# A nanobody against Wolbachia ribonuclease 3

The starting design was a 122-residue nanobody set against a largely helical, hydrophobic face of the RNase III domain of ribonuclease 3 from Wolbachia sp. subsp. Drosophila simulans. Every structure and binding outcome here was computed, not measured.

Target: NDAISKIIDYKFTNYAILEEALTHPSVNKRNSKNQIVSYERLEFLGDSVLNMVVSATLFKLFPEEKEGALAKRKTDLVCGNTIANVAKEIKLGSFIIMNNSERCNGGRCNLKNLENSLEALIGAIYIDGG

Starting nanobody: QVQLVESGGGVVQAGGSLRLSCAASGSISWSDYLAWYRQAPGNVRRLVAAIIVILRTINYEDSVRGRFTISRDNAENTVSLQMNSLKPEDTAIYYCNVLTNPVRSGVMSDSWGQGTQVTVSS

In silico complex, binder last:
Amino acid sequence: NDAISKIIDYKFTNYAILEEALTHPSVNKRNSKNQIVSYERLEFLGDSVLNMVVSATLFKLFPEEKEGALAKRKTDLVCGNTIANVAKEIKLGSFIIMNNSERCNGGRCNLKNLENSLEALIGAIYIDGG
Amino acid sequence: QVQLVESGGGVVQAGGSLRLSCAASGSISWSDYLAWYRQAPGNVRRLVAAIIVILRTINYEDSVRGRFTISRDNAENTVSLQMNSLKPEDTAIYYCNVLTNPVRSGVMSDSWGQGTQVTVSS
């Protein structure tokens, strides 16, 4: 909704893709076409998009540095712990759709869930045209 | 292409504060890099503060850390630099910079404002 748009600084036009990015696999949901509606495929795409954006930025900012140094900077910026902490800072966990078992086991604060959902959101933004 | 217009510069006593604002004519997006640079007389342009938007990562030059705050207002399409506890060494022309990264189409472009003078008197 509008709350999530303010948190991620992007307003979706296709809300179905946004819902998919926010849906944890524990929901085990399929749409009327028997397609999985959870964030794994968007996470796969989003990982690549995130790396491309960061790599392109570093390439432009540090034209005198060799590829090894650029790779080190990228690794430090996009490691899973960093991504999970960003997701935690914006309180993404409160928007993740999950089943009762996952919720009761602390799923909204789980660092892996946070990392995966943020990457999925990035993939969703890319698909939505952002 | 994004046009950038800085405002908020001026003359201030040491210890004072100024807030610089940078208005963008085009969209600033999730994949962009936002920065303020400064150039003192006889020196090269140096980074003051930057935001990597997608990661919300903020960098500051060591000499301004704790005194300056860079921020972004998506609704107003502005990038701001709050400058507190100003020192004569902060005297410089301050430039807003946006590095756009149009992921789906287009070419990365580097946009700069014309600069705003900040003068800190003792």
């Amino acid at each position: 909704n509008d709350a999530i748009s303010k948190i991620i600084d992007y307003k979706f036009t296709n809300y179905a893709i946004l819902e998919e990015a926010l849906t944890h696999p524990s929901v085990n949901k399929r749409n009327s076409k028997n397609q999985i509606v959870s964030y794994e495929r968007l996470e796969f795409l989003g990982d690549s998009v995130l790396n491309m954006v960061v790599s392109a930025t570093l390439f432009k900012l540090f034209p005198e540095e060799k590829e090894g140094a650029l790779a080190k900077r990228k690794t430090d910026l996009v490691c899973g712990n960093t991504i999970a902490n960003v997701a935690k800072e914006i309180k993404l966990g409160s928007f993740i759709i999950m089943n009762n078992s996952e919720r009761c086991n602390g799923g909204r604060c789980n660092l892996k869930n946070l990392e995966n959902s943020l990457e999925a959101l990035i993939g969703a933004i890319y698909i939505d045209g952002g | 292409q994004v046009q950038l217009v800085e405002s908020g510069g001026g003359v201030v006593q040491a210890g004072g504060s100024l807030r610089l604002s940078c208005a963008a004519s085009g969209s600033i997006s999730w994949s962009d890099y936002l920065a303020w640079y400064r150039q003192a007389p006889g020196n090269v342009r140096r980074l003051v503060a930057a935001i990597i938007v997608i990661l919300r990562t903020i960098n500051y030059e060591d000499s301004v850390r704790g005194r300056f705050t860079i921020s972004r207002d998506n609704a107003e399409n502005t990038v701001s630099l709050q400058m507190n506890s100003l020192k004569p060494e902060d005297t410089a022309i301050y430039y807003c910079n946006v590095l756009t990264n149009p992921v789906r189409s287009g070419v990365m472009s580097d946009s700069w404002g014309q600069g705003t003078q900040v003068t800190v008197s003792s």

Numbering is sequential along each chain, not an antibody scheme. In CDR1, Trp30 lay against target Val49, Val53, Ile125 and Gly130, and Tyr33 against target Thr57 and Leu61. CDR2 placed Ile54 and Leu55 around target Leu50, while CDR3 reached target Lys60 and Tyr126. Each variant was compared with its parent, the best design up to then.

## 1. Positions 30 and 99

Phenylalanine in place of both Trp30 (CDR1) and Leu99 (CDR3) left predicted affinity about level, and the parent stayed. The smaller ring at 30 lost target Val49 and Val53, while Phe99 added target Ala56 to its Lys60 contact. These effects may have cancelled.

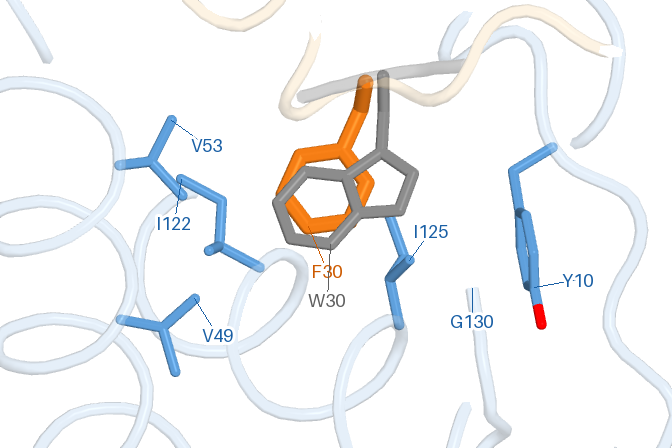
Phenylalanine in place of Trp30 near target Val49, Val53 and Ile125, with the old side chain gray, the new orange and target residues blue. Here and below, any dashes link polar atoms that lie close in one sampled model; a bond that most other predictions lack is treated as absent in the text.

## 2. Positions 30, 54 and 104

With isoleucine in place of Trp30, valine in place of Ile54 (CDR2) and tryptophan in place of Arg104 (CDR3), predicted affinity fell sharply. Both smaller residues lost target Val53, probably thinning the hydrophobic packing. Trp104 traded a hydrogen bond to the backbone of target Tyr126 for one to Gly130.

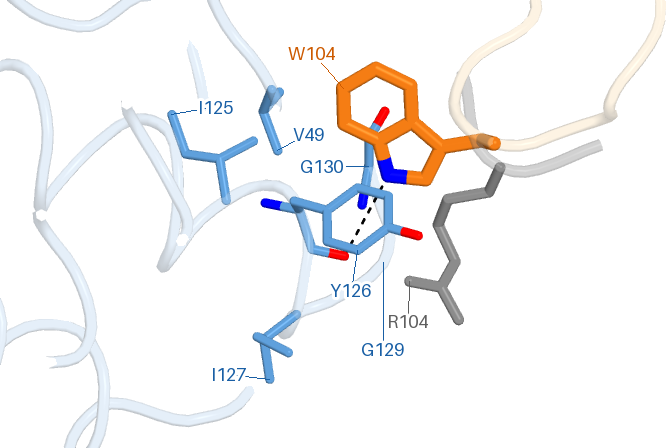
Tryptophan in place of Arg104, near target Val49, Tyr126 and Gly130.

## 3. Positions 31, 55 and 101

Glutamine in place of Ser31 (CDR1), isoleucine in place of Leu55 (CDR2) and methionine in place of Asn101 (CDR3) scored below the parent. Gln31 bonded to the target backbone and Met101 gained packing, but Ile55 kept only target Leu77, losing Leu50 and Val54. Its earlier branching may have shortened its reach.

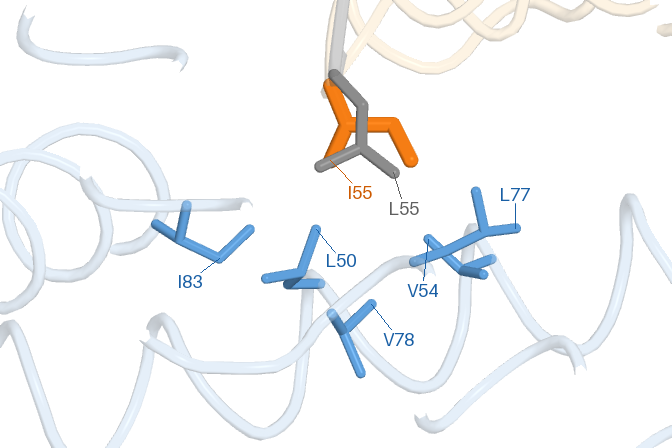
Isoleucine in place of Leu55, near target Leu50, Val54 and Leu77.

## 4. Positions 99 and 101

Threonine in place of Leu99 and aspartate in place of Asn101 were together expected to hurt. Although Thr99 hydrogen-bonded to target Lys60, Asp101 put a charge against nonpolar target Val53, where shedding water was probably costly.

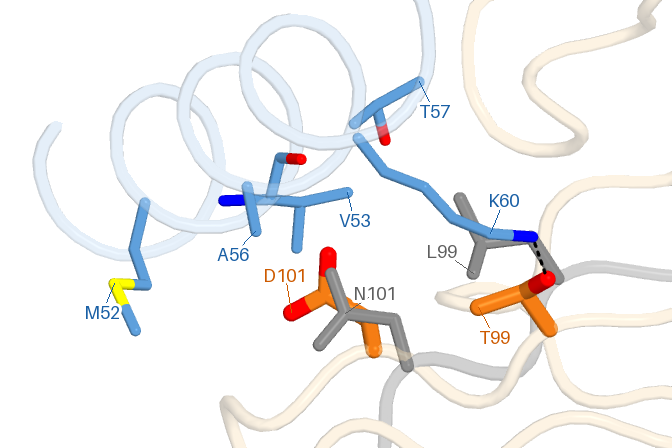
Threonine in place of Leu99 and aspartate in place of Asn101, near target Val53 and Lys60.

## 5. Positions 31, 55 and 99

Alanine in place of Ser31, with phenylalanine in place of Leu55 and Leu99, scored far below the parent. Both rings kept the leucines' partners, but Ala31 lost target Val53 and the nanobody shifted. The contacts did not single out a cause.

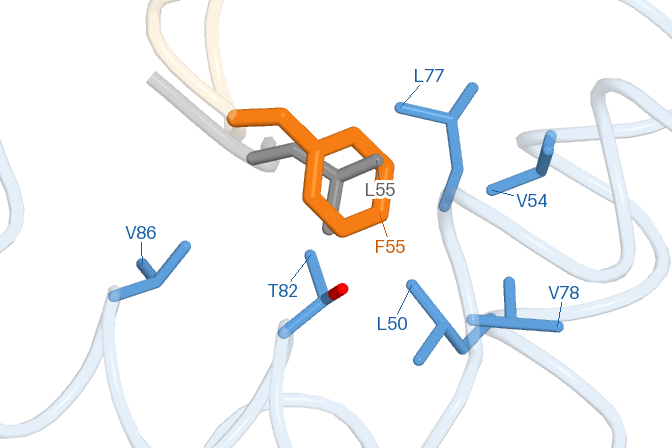
Phenylalanine in place of Leu55, near target Leu50, Val54 and Leu77.

## 6. Positions 33 and 103

Predicted affinity fell with phenylalanine in place of Tyr33 (CDR1) and leucine in place of Val103 (CDR3). Both kept their old partners, with Phe33 adding target Lys60 and Leu103 adding target Val49, so the contacts left the decline unexplained.

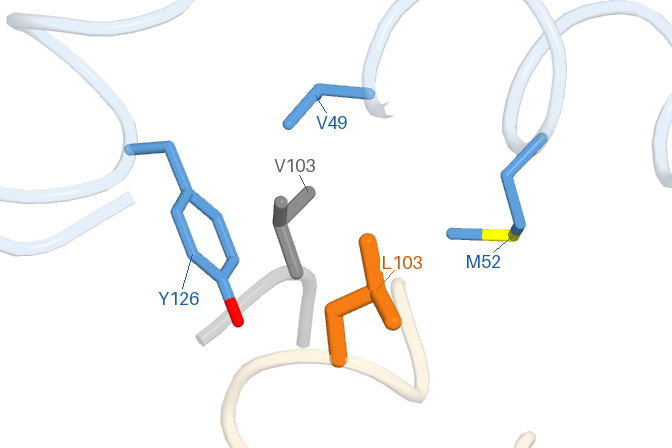
Leucine in place of Val103 near target Val49, Met52 and Tyr126, with the old binder laid onto the new pose.

## 7. Positions 32, 103 and 108

Asparagine in place of Asp32 (CDR1), tryptophan in place of Val103 and leucine in place of Met108 (CDR3) scored above the parent and were carried forward. The pose shifted: Trp103 covered target Val49, Val53 and Tyr126, while Trp30 left those valines and bonded to the backbone of target Asp9. The broad ring plausibly suited this nonpolar patch, though its share was not isolated. Neutral Asn32 grazed the target helix, and Leu108 kept target Ala56 but lost Lys60.

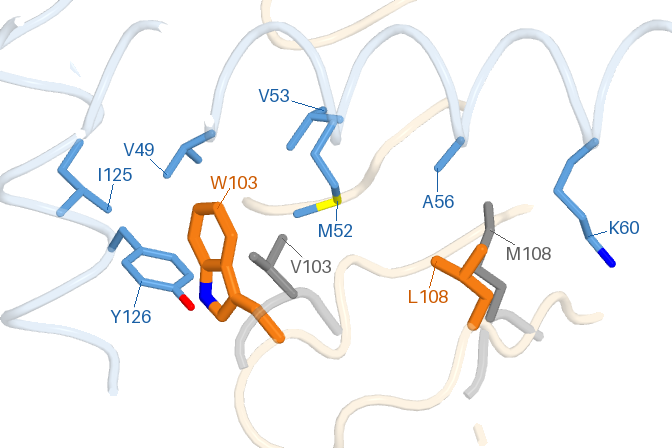
Tryptophan in place of Val103 and leucine in place of Met108, near target Val49, Val53, Ala56 and Tyr126.

## 8. Positions 30, 32 and 106

Phenylalanine in place of Trp30, aspartate in place of Asn32 and phenylalanine in place of Gly106 (CDR3) were expected to hurt badly. Phe30, lacking tryptophan's ring nitrogen, lost the bond to target Asp9, which may have mattered in this pose. Asp32 made no steady contact, and Phe106 only brushed target Ala56.

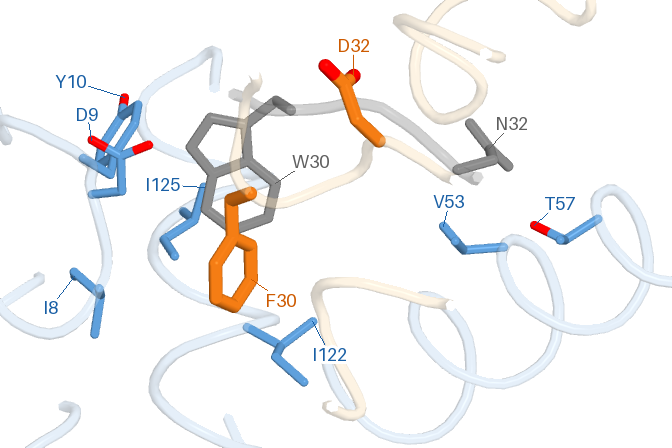
Phenylalanine in place of Trp30 and aspartate in place of Asn32, near target Asp9, Val53 and Ile125.

## 9. Positions 28, 99 and 107

Predicted affinity rose with threonine in place of Ile28 (CDR1), phenylalanine in place of Leu99 and arginine in place of Val107 (CDR3), making this the parent. Phe99 lay against target Lys60, as leucine had, and the other two stayed clear of the target. The benefit may have been indirect: Ser27 gained a hydrogen bond to target Asp9, and Asn32 settled against target Thr57.

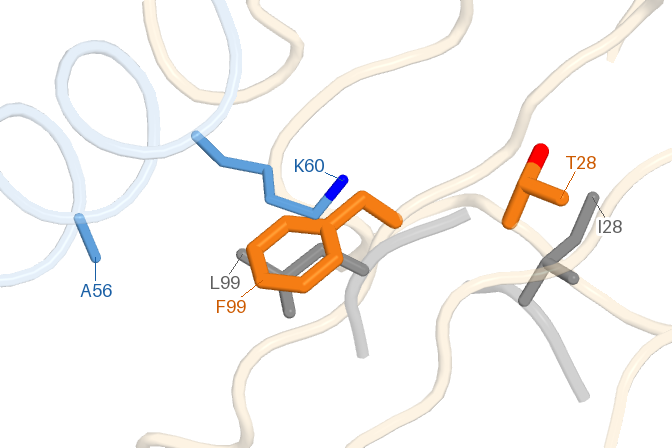
Phenylalanine in place of Leu99 and threonine in place of Ile28, with target Ala56 and Lys60.

## 10. Positions 101 and 102

Leucine in place of Asn101 and lysine in place of Pro102, both in CDR3, were expected to help and were kept. Leu101 merely skimmed target Met52 and Ala56, and position 102 still had no steady partner. Such sparse contacts did not explain the gain.

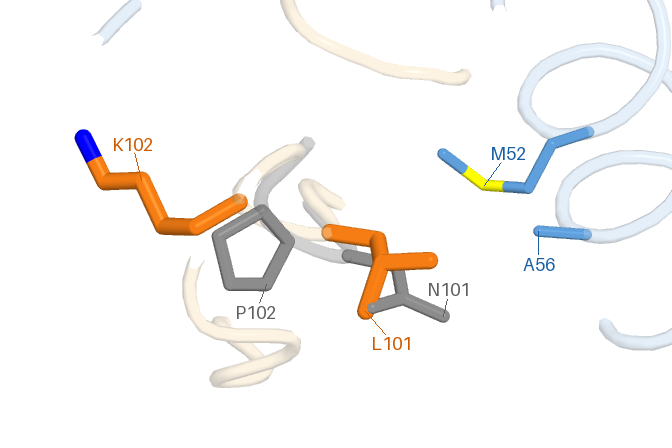
Leucine in place of Asn101 and lysine in place of Pro102, with target Met52 and Ala56.

## 11. Positions 99 and 103

Leucine in place of Phe99 and valine in place of Trp103 sent predicted affinity far down. Leu99 still met target Lys60. However, where tryptophan had spanned target Val49, Val53, Ile122, Ile125 and Tyr126, valine reached only Met52 and Tyr126, probably leaving the patch underfilled. Ser27 and Ser29 also lost their bonds to target Asp9.

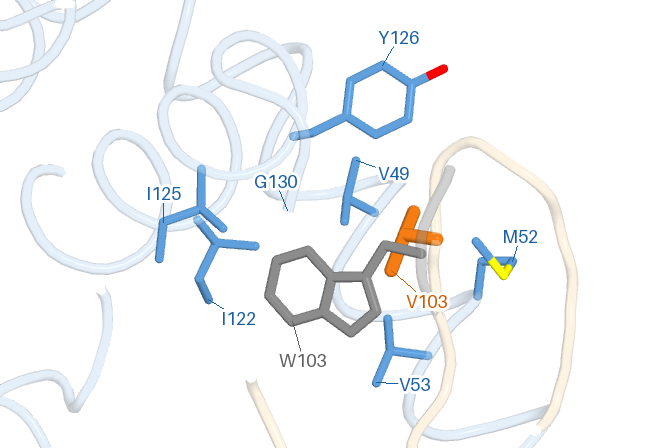
Valine in place of Trp103, near target Val49, Val53, Ile125 and Tyr126.

## 12. Positions 50, 99 and 104

The variant with methionine in place of Ala50 (CDR2), tyrosine in place of Phe99 and alanine in place of Arg104 scored below the parent. Met50 and Tyr99 kept their partners, but Leu47 and Ile52 lost target Leu61, perhaps crowded by methionine. Ala104 gave up arginine's bonds to the backbone of target Tyr126 and Ile127, forming a main-chain bond with Gly130 instead.

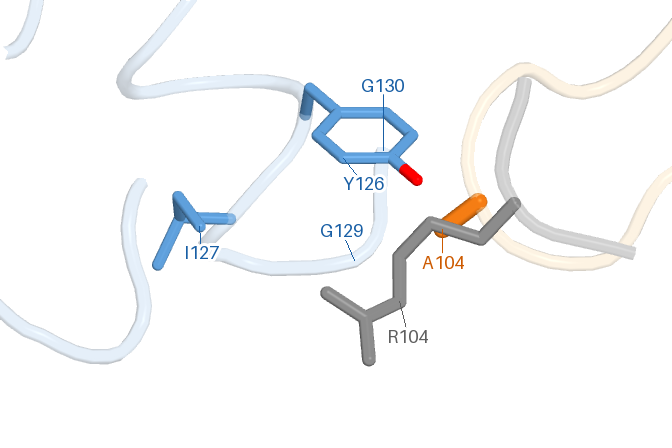
Alanine in place of Arg104, near target Tyr126, Ile127 and Gly130.

## 13. Positions 29, 33 and 103

Predicted affinity dropped steeply with threonine in place of Ser29 (CDR1), leucine in place of Tyr33 and proline in place of Trp103. Thr29 lost the hydrogen bond to target Asp9, and Leu33, having no hydroxyl, lost the one to target Lys60. The small proline uncovered target Val53, Ile122 and Ile125. Any of these could have contributed.

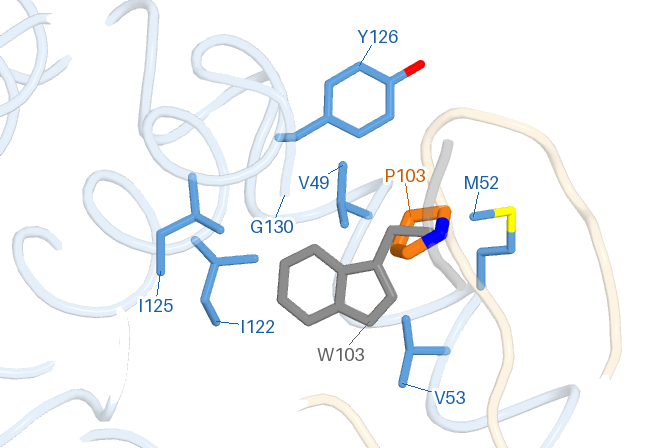
Proline in place of Trp103, near target Val53, Ile122, Ile125 and Tyr126.

## 14. Positions 52 and 99

Methionine in place of Ile52 (CDR2) and leucine in place of Phe99 scored far below the parent. Met52 kept target Thr57 and Leu61 and added Leu77, while Leu99 retained target Lys60. As in variant 11, the serines lost target Asp9, hinting that Phe99 helped hold this pose.

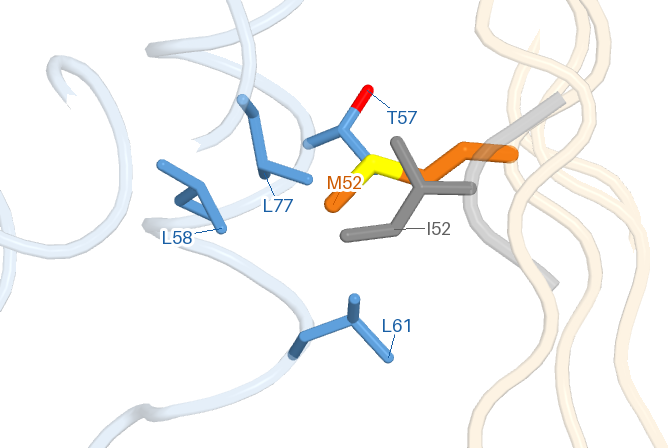
Methionine in place of Ile52, near target Thr57, Leu61 and Leu77.

## 15. Positions 32 and 54

With leucine in place of Asn32 and asparagine in place of Ile54, predicted affinity fell heavily, and no reliable binding arrangement emerged. In the parent, Asn32 hydrogen-bonded to target Thr57 and the Val53 backbone, while Ile54 nestled among target Leu50, Val53 and Ile122. Reversing their polarity probably mismatched one or both sites.

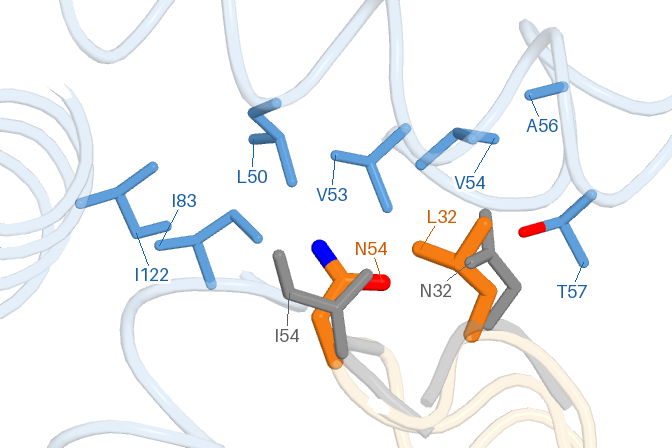
Leucine in place of Asn32 and asparagine in place of Ile54, laid onto the parent's pose near target Leu50, Val53 and Thr57.

## The final design

Variant 10 was the best overall, with a confidently modelled interface and predicted affinity far above the start. It carried the substitutions from variants 7, 9 and 10.

Final nanobody: QVQLVESGGGVVQAGGSLRLSCAASGSTSWSNYLAWYRQAPGNVRRLVAAIIVILRTINYEDSVRGRFTISRDNAENTVSLQMNSLKPEDTAIYYCNVFTLKWRSGRLSDSWGQGTQVTVSS

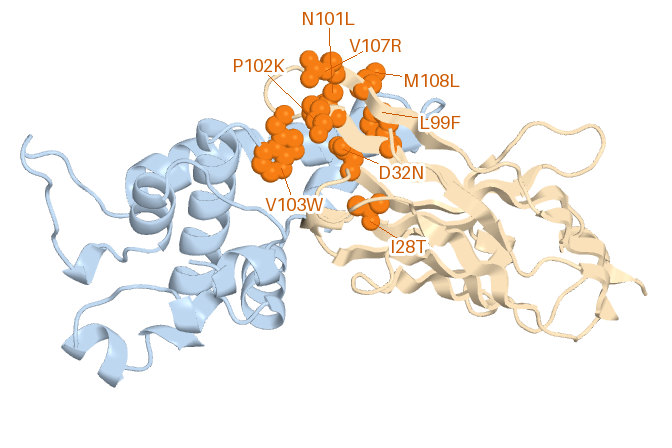
The final complex, with the target pale blue, the binder pale orange and side chains that differ from the start as orange spheres.

## What the predictions favor

Because substitutions came in groups, each preference is an inference. The predictions favored a large aromatic at binder position 103 over target Val49, Val53 and Tyr126, aliphatic Ile54 against target Leu50 and Ile122, and Leu55 against target Val54 and Leu77. Ile52 and Tyr33 covered target Leu61, and Phe99 lay along target Lys60 in the later designs.

Favored polar contacts came from Asn32 to target Thr57, Tyr33 and Asp110 to target Lys60, Ser27 and Ser29 to target Asp9, Trp30 to the backbone of target Ile8, and Arg104 to the backbone of target Tyr126 and Ile127.

The models argued against shrinking Trp103 or Ile54, replacing Leu55, stripping those hydrogen bonds, or putting aspartate at binder positions 32 or 101. Added contacts alone did not reliably raise predicted affinity.